The target is 6-carboxy-5,6,7,8-tetrahydropterin synthase from Maricaulaceae.

Target sequence: MMLISAQVNIEAAHFTPFGADDDARRQIHGHSYLVRAWVAAEPGVEDLDRLRDDLTTVAQPLDHALLNEVEGLAGPSMEAIADFVAQRLAPLWPGLRKVSVARPTLGYEVIRELV

Starting antibody Fv, numbered sequentially along each chain: VH: EVQLVQSGAEVKKPGASVKVSCKASGYTFTDSNIHWVRQAPGQGLEWIGYIKAGDGDTTYRRKFQGRVTMTADTSTSTVYMELSSLRSEDTAVYYCARKYHIPGRFTGFGYWGQGTLVTVSS VL: DVQVTQSPSSLSASVGDRVTITCRSSQSAQFMGLHQRLSWYLHKPGKAPQLLIYEASTRYSGVPDRFSGSGSGTDFTLTISSLQPEDFATYYCQQGGMGTYTFGQGTKVEIK

Predicted complex (target, then binder):
């Protein structure tokens, strides 16, 4: 079984939802995210290009977005981004094995594995 | 067909609370944010806040924080807005609204409820 | 807080006139270097507001060609190229999707 993968960079912003009225912690912050997907597939040039294109398309609603307001996104977290992408990519790629979301400047990465 | 249907008019005394409902149909309820907008007599439109129907997270305009509470009931596809400590200046028509959905685009409020008149009088 | 100011507050015009309404925001409506998060609405007494324009210049579905929007940054314009009797209404601009949503105070358009 061979895995193929593709990745896309997104730029997105968020604020932390908080009960206080006008709080400095509610300031909008922007971050770069690296989104990757791995698929079990018999590889070909068409499949690699298609995976990259599909990943780019499903991630597009997140790119240059205020994550707090993105419809269908459970919250402005890396975990929610991974779930959002996995849910949209899995119907297109039955062999989808995992999705990761990283913030490379911090070295943080969240990995959503699928069975 | 997307529809937002609101509860009927309310008459309240100062200091009371009001809870207005907005029942959604024609789309997947948990995929959308529901906004609330009001218009007092002789005044313009005023945004109150929104709730994310899928997880219940809320954002309120600063002026209303501490007096407004929005909740969602996924089993009935209904959003509620409760406004407490009512004053005469809270007399208004209250609308629920949602954005017209286009992936990757910021759209305006394309879908509106019919409005609920809330009258606050002694 | 974002302040959004429309001009004029009201106007009177004849059928067939070209009408221009301006909207100025205290903060840029451009989000992350891309789209203008500015919308225009029509509002008639007893009815819910109706979306006309989103992202500064894109007509909402079913909106007649006589309505157009333009502008960027902090300055925006709604133009009605040939005013019709059904265009008697109050018009609102709105900046949103940047943490808060703010409507302009409205412009009442009266038919002579």
């Amino acid at each position: 079984m061979m895995l193929i993968s593709a990745q896309v960079n997104i730029e997105a912003a968020h604020f932390t939802p908080f009960g206080a009225d006008d709080d400095a912690r509610r300031q909008i912050h922007g971050h770069s995210y690296l989104v990757r997907a791995w698929v079990a597939a018999e590889p070909g040039v068409e499949d690699l290009d298609r995976l990259r294109d599909d990943l780019t398309t499903v991630a597009q609603p997140l790119d240059h977005a205020l994550l707090n307001e993105v419809e269908g996104l459970a919250g402005p977290s890396m975990e929610a981004i991974a779930d959002f992408v996995a849910q949209r990519l899995a119907p297109l790629w039955p062999g989808l094995r995992k999705v990761s979301v990283a913030r490379p400047t911090l070295g943080y990465e969240v990995i959503r594995e699928l069975v | 067909e997307v529809q937002l249907v609101q509860s009927g008019a309310e008459v309240k005394k100062p200091g009371a609370s009001v809870k207005v409902s907005c029942k959604a149909s024609g789309y997947t309820f948990t995929d959308s944010n529901i906004h609330w907008v009001r218009q007092a007599p002789g005044q313009g439109l005023e945004w109150i806040g929104y709730i994310k129907a899928g997880d219940g997270d809320t954002t309120y305009r600063r002026k209303f924080q501490g007096r407004v509470t929005m909740t969602a009931d996924t089993s009935t596809s209904t959003v509620y807005m409760e406004l407490s400590s009512l004053r005469s200046e809270d007399t208004a028509v209250y609308y629920c609204a949602r954005k017209y959905h286009i992936p990757g685009r910021f759209t305006g409020f394309g879908y509106w409820g019919q409005g609920t008149l809330v009258t606050v009088s002694s | 807080d974002v302040q959004v100011t429309q001009s004029p507050s009201s106007l009177s015009a004849s059928v067939g006139d070209r009408v221009t309404i301006t909207c100025r925001s205290s903060q840029s409506a451009q989000f992350m270097g891309l789209h203008q998060r500015l919308s225009w609405y029509l509002h008639k007494p007893g009815k819910a507001p109706q979306l006309l324009i989103y992202e500064a210049s894109t007509r909402y579905s079913g909106v007649p060609d006589r309505f157009s929007g333009s502008g960027s940054g902090t300055d925006f314009t709604l133009t009605i190229s040939s005013l019709q009797p059904e265009d008697f209404a109050t018009y609102y601009c709105q900046q949103g999707g940047m943490g808060t949503y703010t409507f302009g105070q409205g412009t009442k358009v009266e038919i002579k």

All structures and binding effects described here are computed predictions, not measurements.

## Variant 1

Light-chain Met32Ile/Gly99Tyr replaces a methionine lying against target Glu11, Ala12 and His64, and a glycine grazing target Phe15, Ile28, Leu66 and Glu69. With both in place, the binder is predicted to fall far short of the starting design, which remains the incumbent. No reliable binding pose emerges, so contacts cannot explain the loss.

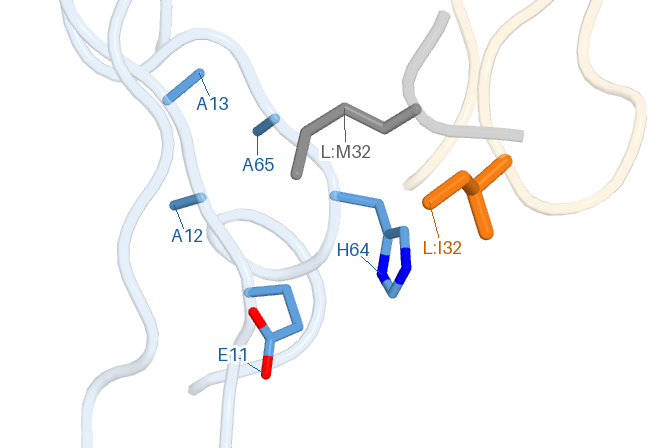
Light-chain Met32Ile is overlaid on the starting pose, with the old side chain gray, the new one orange, and target Glu11, Ala12, Ala13, His64 and Ala65 blue. Only one of the repeated predictions is pictured each time, with dashes for its possible hydrogen bonds; only those that persist from model to model count as bonds in the text.

## Variant 2

Heavy-chain Asp31Glu/Asp55Asn changes two aspartates, the first skimming target Glu71 and Gly72, the second target Ala74 and Gly75. The variant performs better in prediction and becomes the incumbent. Glu31 rests on target Gly72 with a backbone-to-backbone hydrogen bond, while Asn55 bonds to the backbone of target Ala74. An amide can donate a hydrogen bond where a carboxylate cannot, which may help, though neither mutation is tested alone.

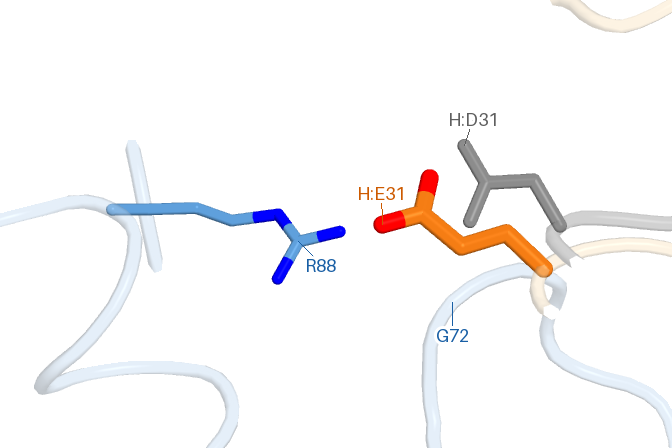
Heavy-chain Asp31Glu is shown with target Gly72 and Arg88.

## Variant 3

Light-chain Tyr101Arg replaces a tyrosine hydrogen-bonded to target Glu69. The mutation is neutral for predicted binding and is not kept. Arginine finds no stable partner despite the nearby acid, and heavy-chain Arg98 and Lys99 lose salt bridges to target Glu71 and Glu69. The tyrosine's bond seems dispensable, perhaps offset by new packing elsewhere.

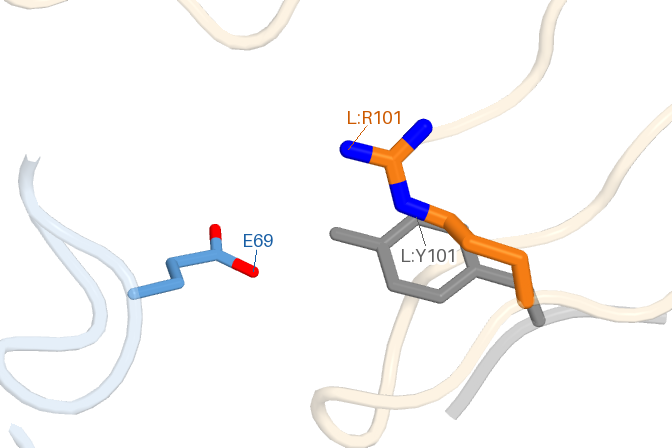
Light-chain Tyr101Arg is shown with target Glu69.

## Variant 4

Heavy-chain Glu31Asp/Asp57Glu comes with light-chain Ser28Asp. Glu31 contacts target Gly72, Asp57 brushes target Pro17, and Ser28 has no regular partner. The modelled change is probably neutral, and the incumbent stays. Asp31 keeps the same contacts with target Gly72, suggesting that either acid serves here, and the other two positions remain peripheral.

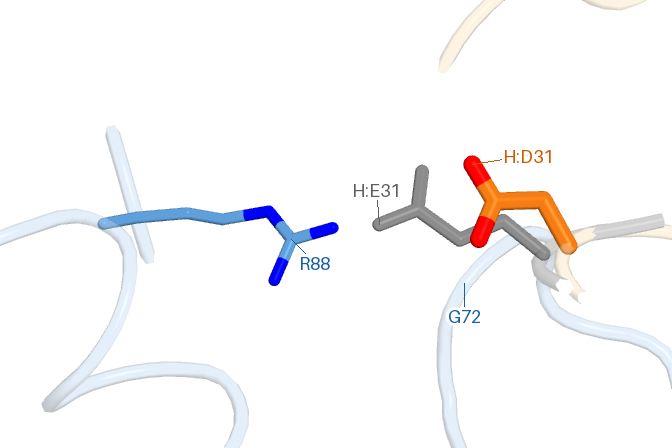
Heavy-chain Glu31Asp is shown with target Gly72 and Arg88.

## Variant 5

Heavy-chain Ser32Thr/Asn33Arg is combined with light-chain Met98Leu. Ser32 grazes target Glu71, Asn33 hydrogen-bonds to the backbone of target Glu69, and Met98 lies against target Arg25 and Ile28. With these mutations, the binder is expected to underperform the incumbent by a wide margin. Its pose is too uncertain to assign contacts. Arginine may fit poorly where the short asparagine meets the backbone, but any of the three could be responsible.

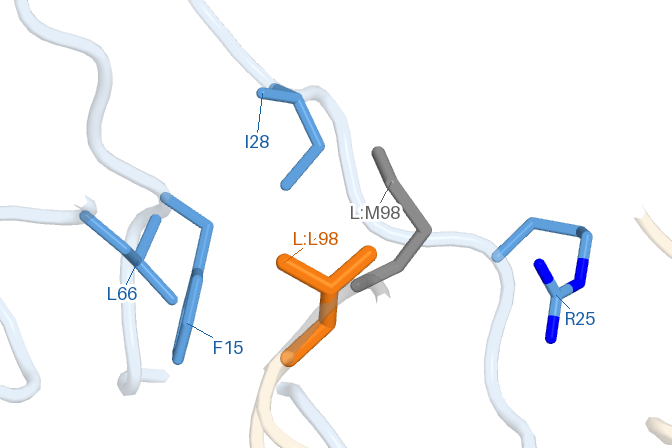
Light-chain Met98Leu is shown with target Phe15, Arg25, Ile28 and Leu66.

## Variant 6

Heavy-chain Ser32His/Tyr50Met joins light-chain Thr100Val. Ser32 only brushes target Glu71, Tyr50 skims target Phe15, Asn68 and Glu69, and Thr100 makes no lasting contact. The variant outperforms the incumbent in prediction, and all three mutations carry forward. His32 packs against target Glu71 and hydrogen-bonds to it, while Met50 and Val100 make only glancing contacts. Histidine's longer reach is a plausible contributor, though its effect is not isolated.

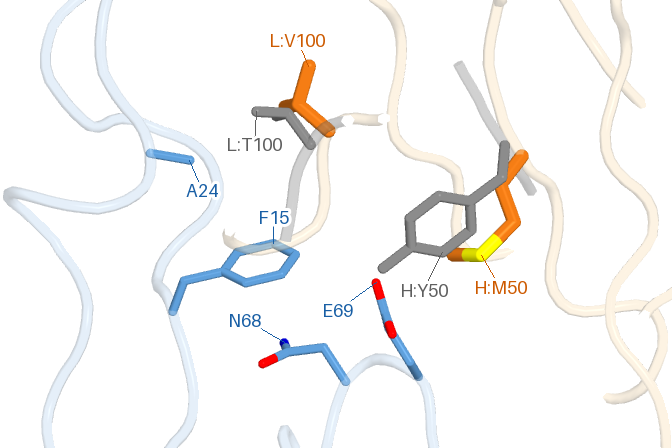
Heavy-chain Tyr50Met and light-chain Thr100Val are shown with target Phe15, Ala24, Asn68 and Glu69.

## Variant 7

Heavy-chain Gly54Ile adds a side chain at a CDR-H2 position with no consistent target contact. It is favorable for predicted binding and enters the incumbent. Isoleucine covers target Gly72, Leu73 and Ala74, and heavy-chain Asn55 trades its hydrogen bond to Ala74 for packing. Heavy-chain His32 also loses its bond to target Glu71, so burying this nonpolar stretch seems to outweigh the polar losses.

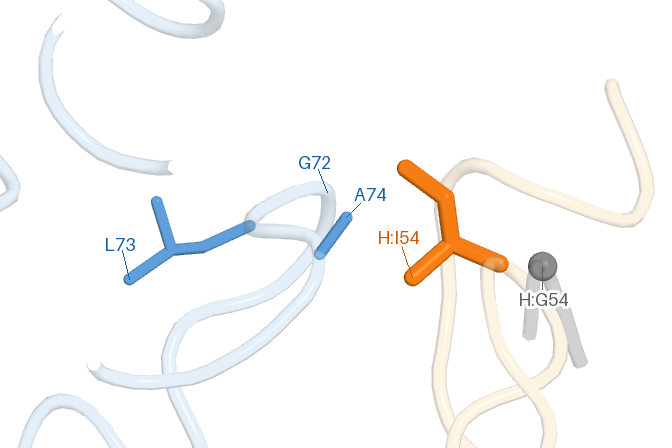
Heavy-chain Gly54Ile is shown with target Gly72, Leu73 and Ala74.

## Variant 8

Heavy-chain Glu31Ile accompanies light-chain Leu34Ile/Gly99Ile. Glu31 now only skims target Glu71 and Gly72, Leu34 rests on target His64, and Gly99 grazes target Arg26, Leu66 and Glu69. The prediction is a much worse binder, which is set aside. Ile31 forms a backbone hydrogen bond with target Gly72, Ile34 keeps its partner, and Ile99 meets target Phe15. Heavy-chain packing on target Asn68 and Ala74 is lost, possibly because bulk at light-chain 99 disturbs the fit.

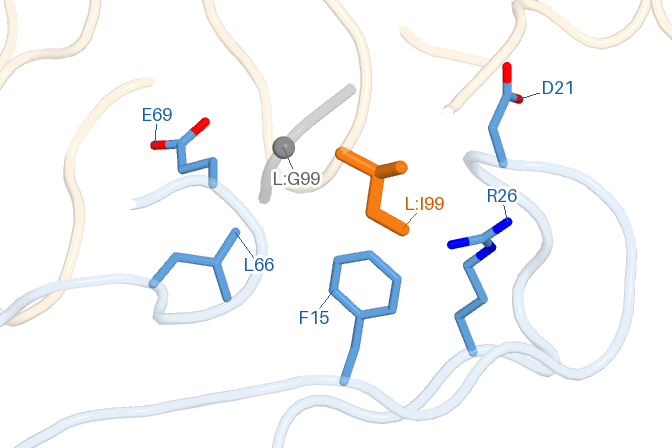
Light-chain Gly99Ile is shown with target Phe15, Asp21, Arg26, Leu66 and Glu69.

## Variant 9

Heavy-chain Pro103Thr is paired with light-chain Val100Met. The proline sits against target Pro61, and the valine just reaches target Arg26. In the model, this variant performs far worse than the incumbent. Thr103 adds a hydrogen bond to the backbone of target Pro61, and Met100 lies against target Asp21 and Asp22. The pose moves, however, and heavy-chain Asn33 and Lys52 lose bonds to the target backbone, which may cost more than the additions supply.

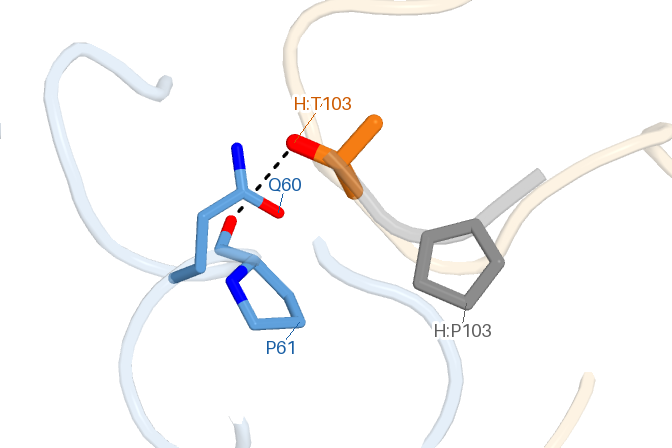
Heavy-chain Pro103Thr is shown with target Gln60 and Pro61.

## Variant 10

Light-chain Leu34Ile, alone this time, alters a side chain resting on target His64. It is computed to be neutral for binding, and leucine stays. Isoleucine makes the same contact, so the loss in variant 8 more likely comes from the other mutations.

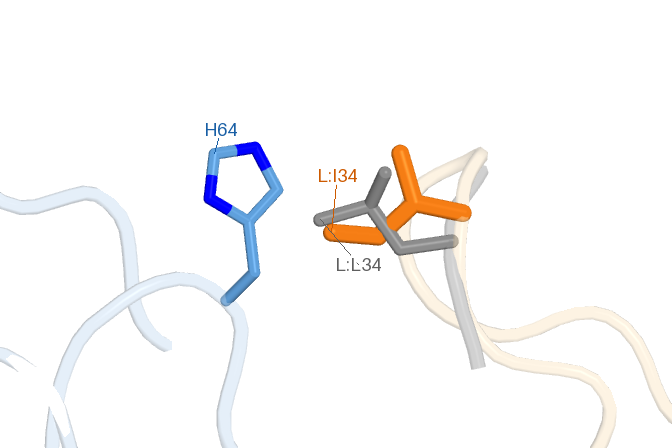
Light-chain Leu34Ile is shown with target His64.

## Variant 11

Heavy-chain Thr59Ile/Pro103Ile comes with light-chain Arg37His. Thr59 brushes target Phe15 and Arg26, Pro103 meets target Pro61, and Arg37 forms a salt bridge with target Glu69. With all three in place, the binder is predicted to match the incumbent, which is retained. The salt bridge disappears, while Ile59 packs against target Phe15 and Ile103 against target Gln60 and Pro61. Gains and losses may cancel.

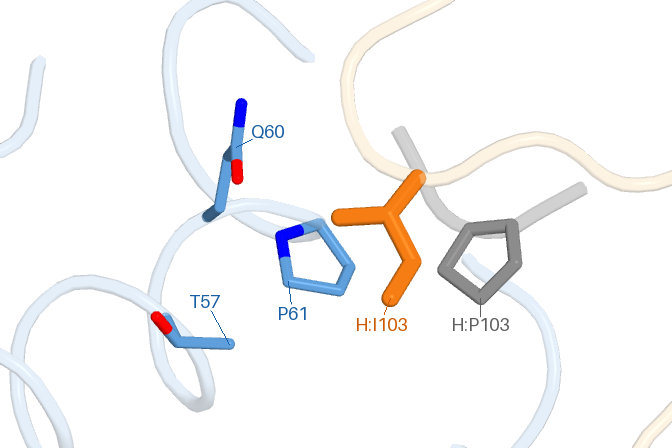
Heavy-chain Pro103Ile is shown with target Thr57, Gln60 and Pro61.

## Variant 12

Heavy-chain Ile54Asp/Gly104Arg replaces the isoleucine covering target Gly72 to Ala74 and a glycine grazing target Gln60 and Pro61. The variant's predicted performance is far below the incumbent's. Asp54 hardly reaches the target loop, Arg104 leans on target Gln60, and the binder shifts, with heavy-chain Lys52 losing its hold on target Asn68. A charge probably suits the nonpolar patch poorly, although the arginine may also contribute.

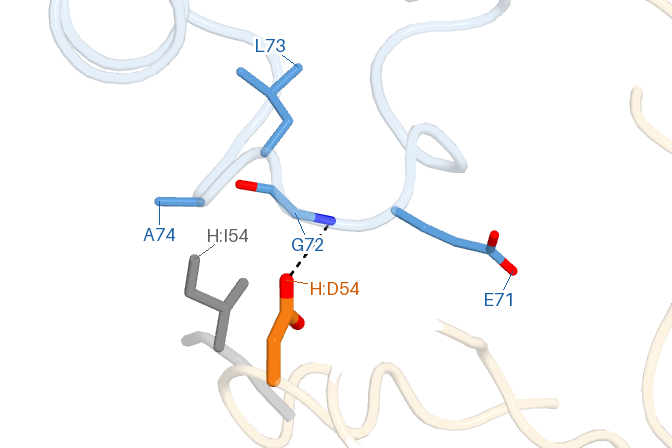
Heavy-chain Ile54Asp is shown with target Glu71, Gly72, Leu73 and Ala74.

## Variant 13

Heavy-chain Pro103Leu changes only the CDR-H3 proline that sits against target Pro61. It is unfavorable for predicted binding and is dropped. Leucine reaches both target Gln60 and Pro61, but heavy-chain His101 no longer packs against target Glu71. Proline may help shape the loop. Isoleucine shows similar contact changes in the neutral variant 11, however, so contacts alone do not explain the loss; the accompanying mutations there may compensate.

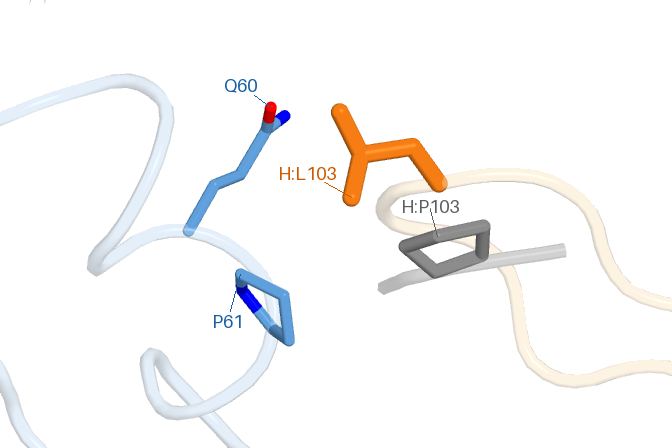
Heavy-chain Pro103Leu is shown with target Gln60 and Pro61.

## Variant 14

Heavy-chain Met50Tyr joins light-chain Met98Tyr/Gly99Asn. Met50 skims target Asn68 and Glu69, Met98 rests on target Ile28 and bonds through its backbone to target Arg26, and Gly99 grazes target Arg26, Leu66 and Glu69. Modelling points to a worse binder, so the incumbent stands. Tyr50 bonds to the backbone of target Asn68, Tyr98 meets target Arg25 and Ile28, and Asn99 meets target Phe15 and Leu66. These gains may not repay the loss of the Arg26 bond and of heavy-chain Lys52's packing on Asn68.

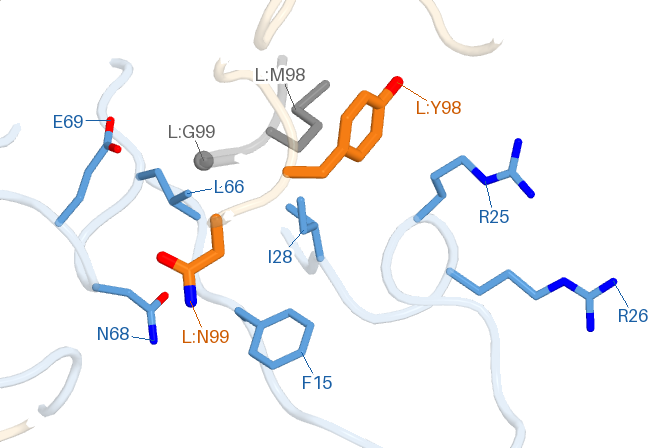
Light-chain Met98Tyr/Gly99Asn is shown with target Phe15, Arg25, Arg26, Ile28 and Leu66.

## Variant 15

Heavy-chain Asn33His is combined with light-chain Met32Phe/Met98Ile. Asn33 hydrogen-bonds to target Glu69 and Glu71, Met32 lies on target Glu11, Ala12 and His64, and Met98 contacts target Arg26 and Ile28. With these in place, the binder is predicted to trail the incumbent badly. Phe32 reaches target Ala13 and Ile98 target Phe15, but the pose changes, and heavy-chain His33 and Lys52 lack the earlier bonds to the backbone of target Asn68 to Glu69 and Val70. The larger rings may be hard to accommodate, though no mutation is isolated.

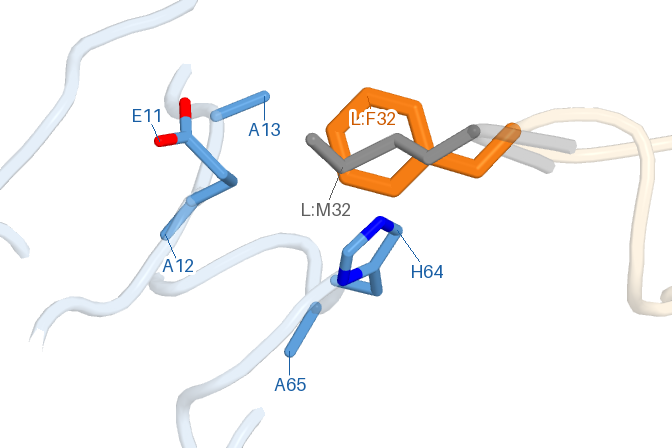
Light-chain Met32Phe is shown with target Glu11, Ala12, Ala13, His64 and Ala65.

## Variant 16

Light-chain Gly99Tyr alone replaces the CDR-L3 glycine beside target Arg26, Leu66 and Glu69. The variant is computed to perform far worse than the incumbent. Tyrosine contacts target Phe15, Ala24 and Ile28, while heavy-chain Lys52 loses its packing on target Asn68, as it does in the Ile99 and Asn99 variants. Glycine probably permits a close approach or loop shape that larger residues disrupt. This mutation could also account for variant 1.

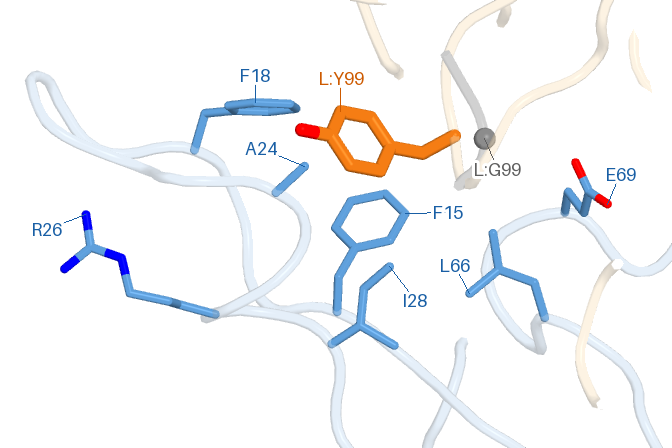
Light-chain Gly99Tyr is shown with target Phe15, Ala24, Arg26, Ile28, Leu66 and Glu69.

## Design summary

The best design is variant 7, carrying heavy-chain Asp31Glu/Ser32His/Tyr50Met/Gly54Ile/Asp55Asn and light-chain Thr100Val. It is predicted to bind far better than the start, with a confidently modelled interface.

Final sequence: VH: EVQLVQSGAEVKKPGASVKVSCKASGYTFTEHNIHWVRQAPGQGLEWIGMIKAINGDTTYRRKFQGRVTMTADTSTSTVYMELSSLRSEDTAVYYCARKYHIPGRFTGFGYWGQGTLVTVSS VL: DVQVTQSPSSLSASVGDRVTITCRSSQSAQFMGLHQRLSWYLHKPGKAPQLLIYEASTRYSGVPDRFSGSGSGTDFTLTISSLQPEDFATYYCQQGGMGVYTFGQGTKVEIK

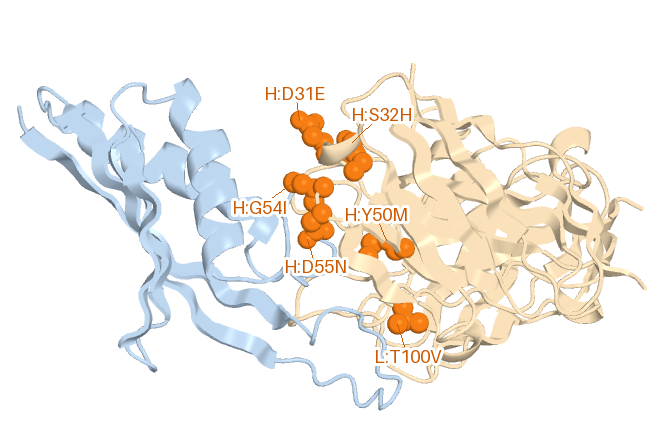
The final complex shows the target in pale blue and the binder in pale orange, with side chains that differ from the start as orange spheres.

The predictions favor a binder that holds the target loop from His64 to Ala74. On the heavy chain, that means Asn33 and Lys52 hydrogen-bonding to the loop's backbone and a hydrophobic residue at 54 covering its end, supported by Asn55 on target Ala74, His101 on target Glu71 and Pro103 on target Pro61. On the light chain, nonpolar Phe31, Met32 and leucine or isoleucine at 34 surround target His64, while Met98 meets target Arg26 and Ile28. Light-chain Arg37 and Tyr101 engage target Glu69, though each is replaced in a neutral variant.

The predictions most clearly disfavor bulk at light-chain 99, and also leucine at heavy-chain 103. Evidence from combinations cautions against an acid at heavy-chain 54 and larger residues at heavy-chain 33. Added contacts generally seem not to pay when they loosen the heavy chain's grip on the target loop.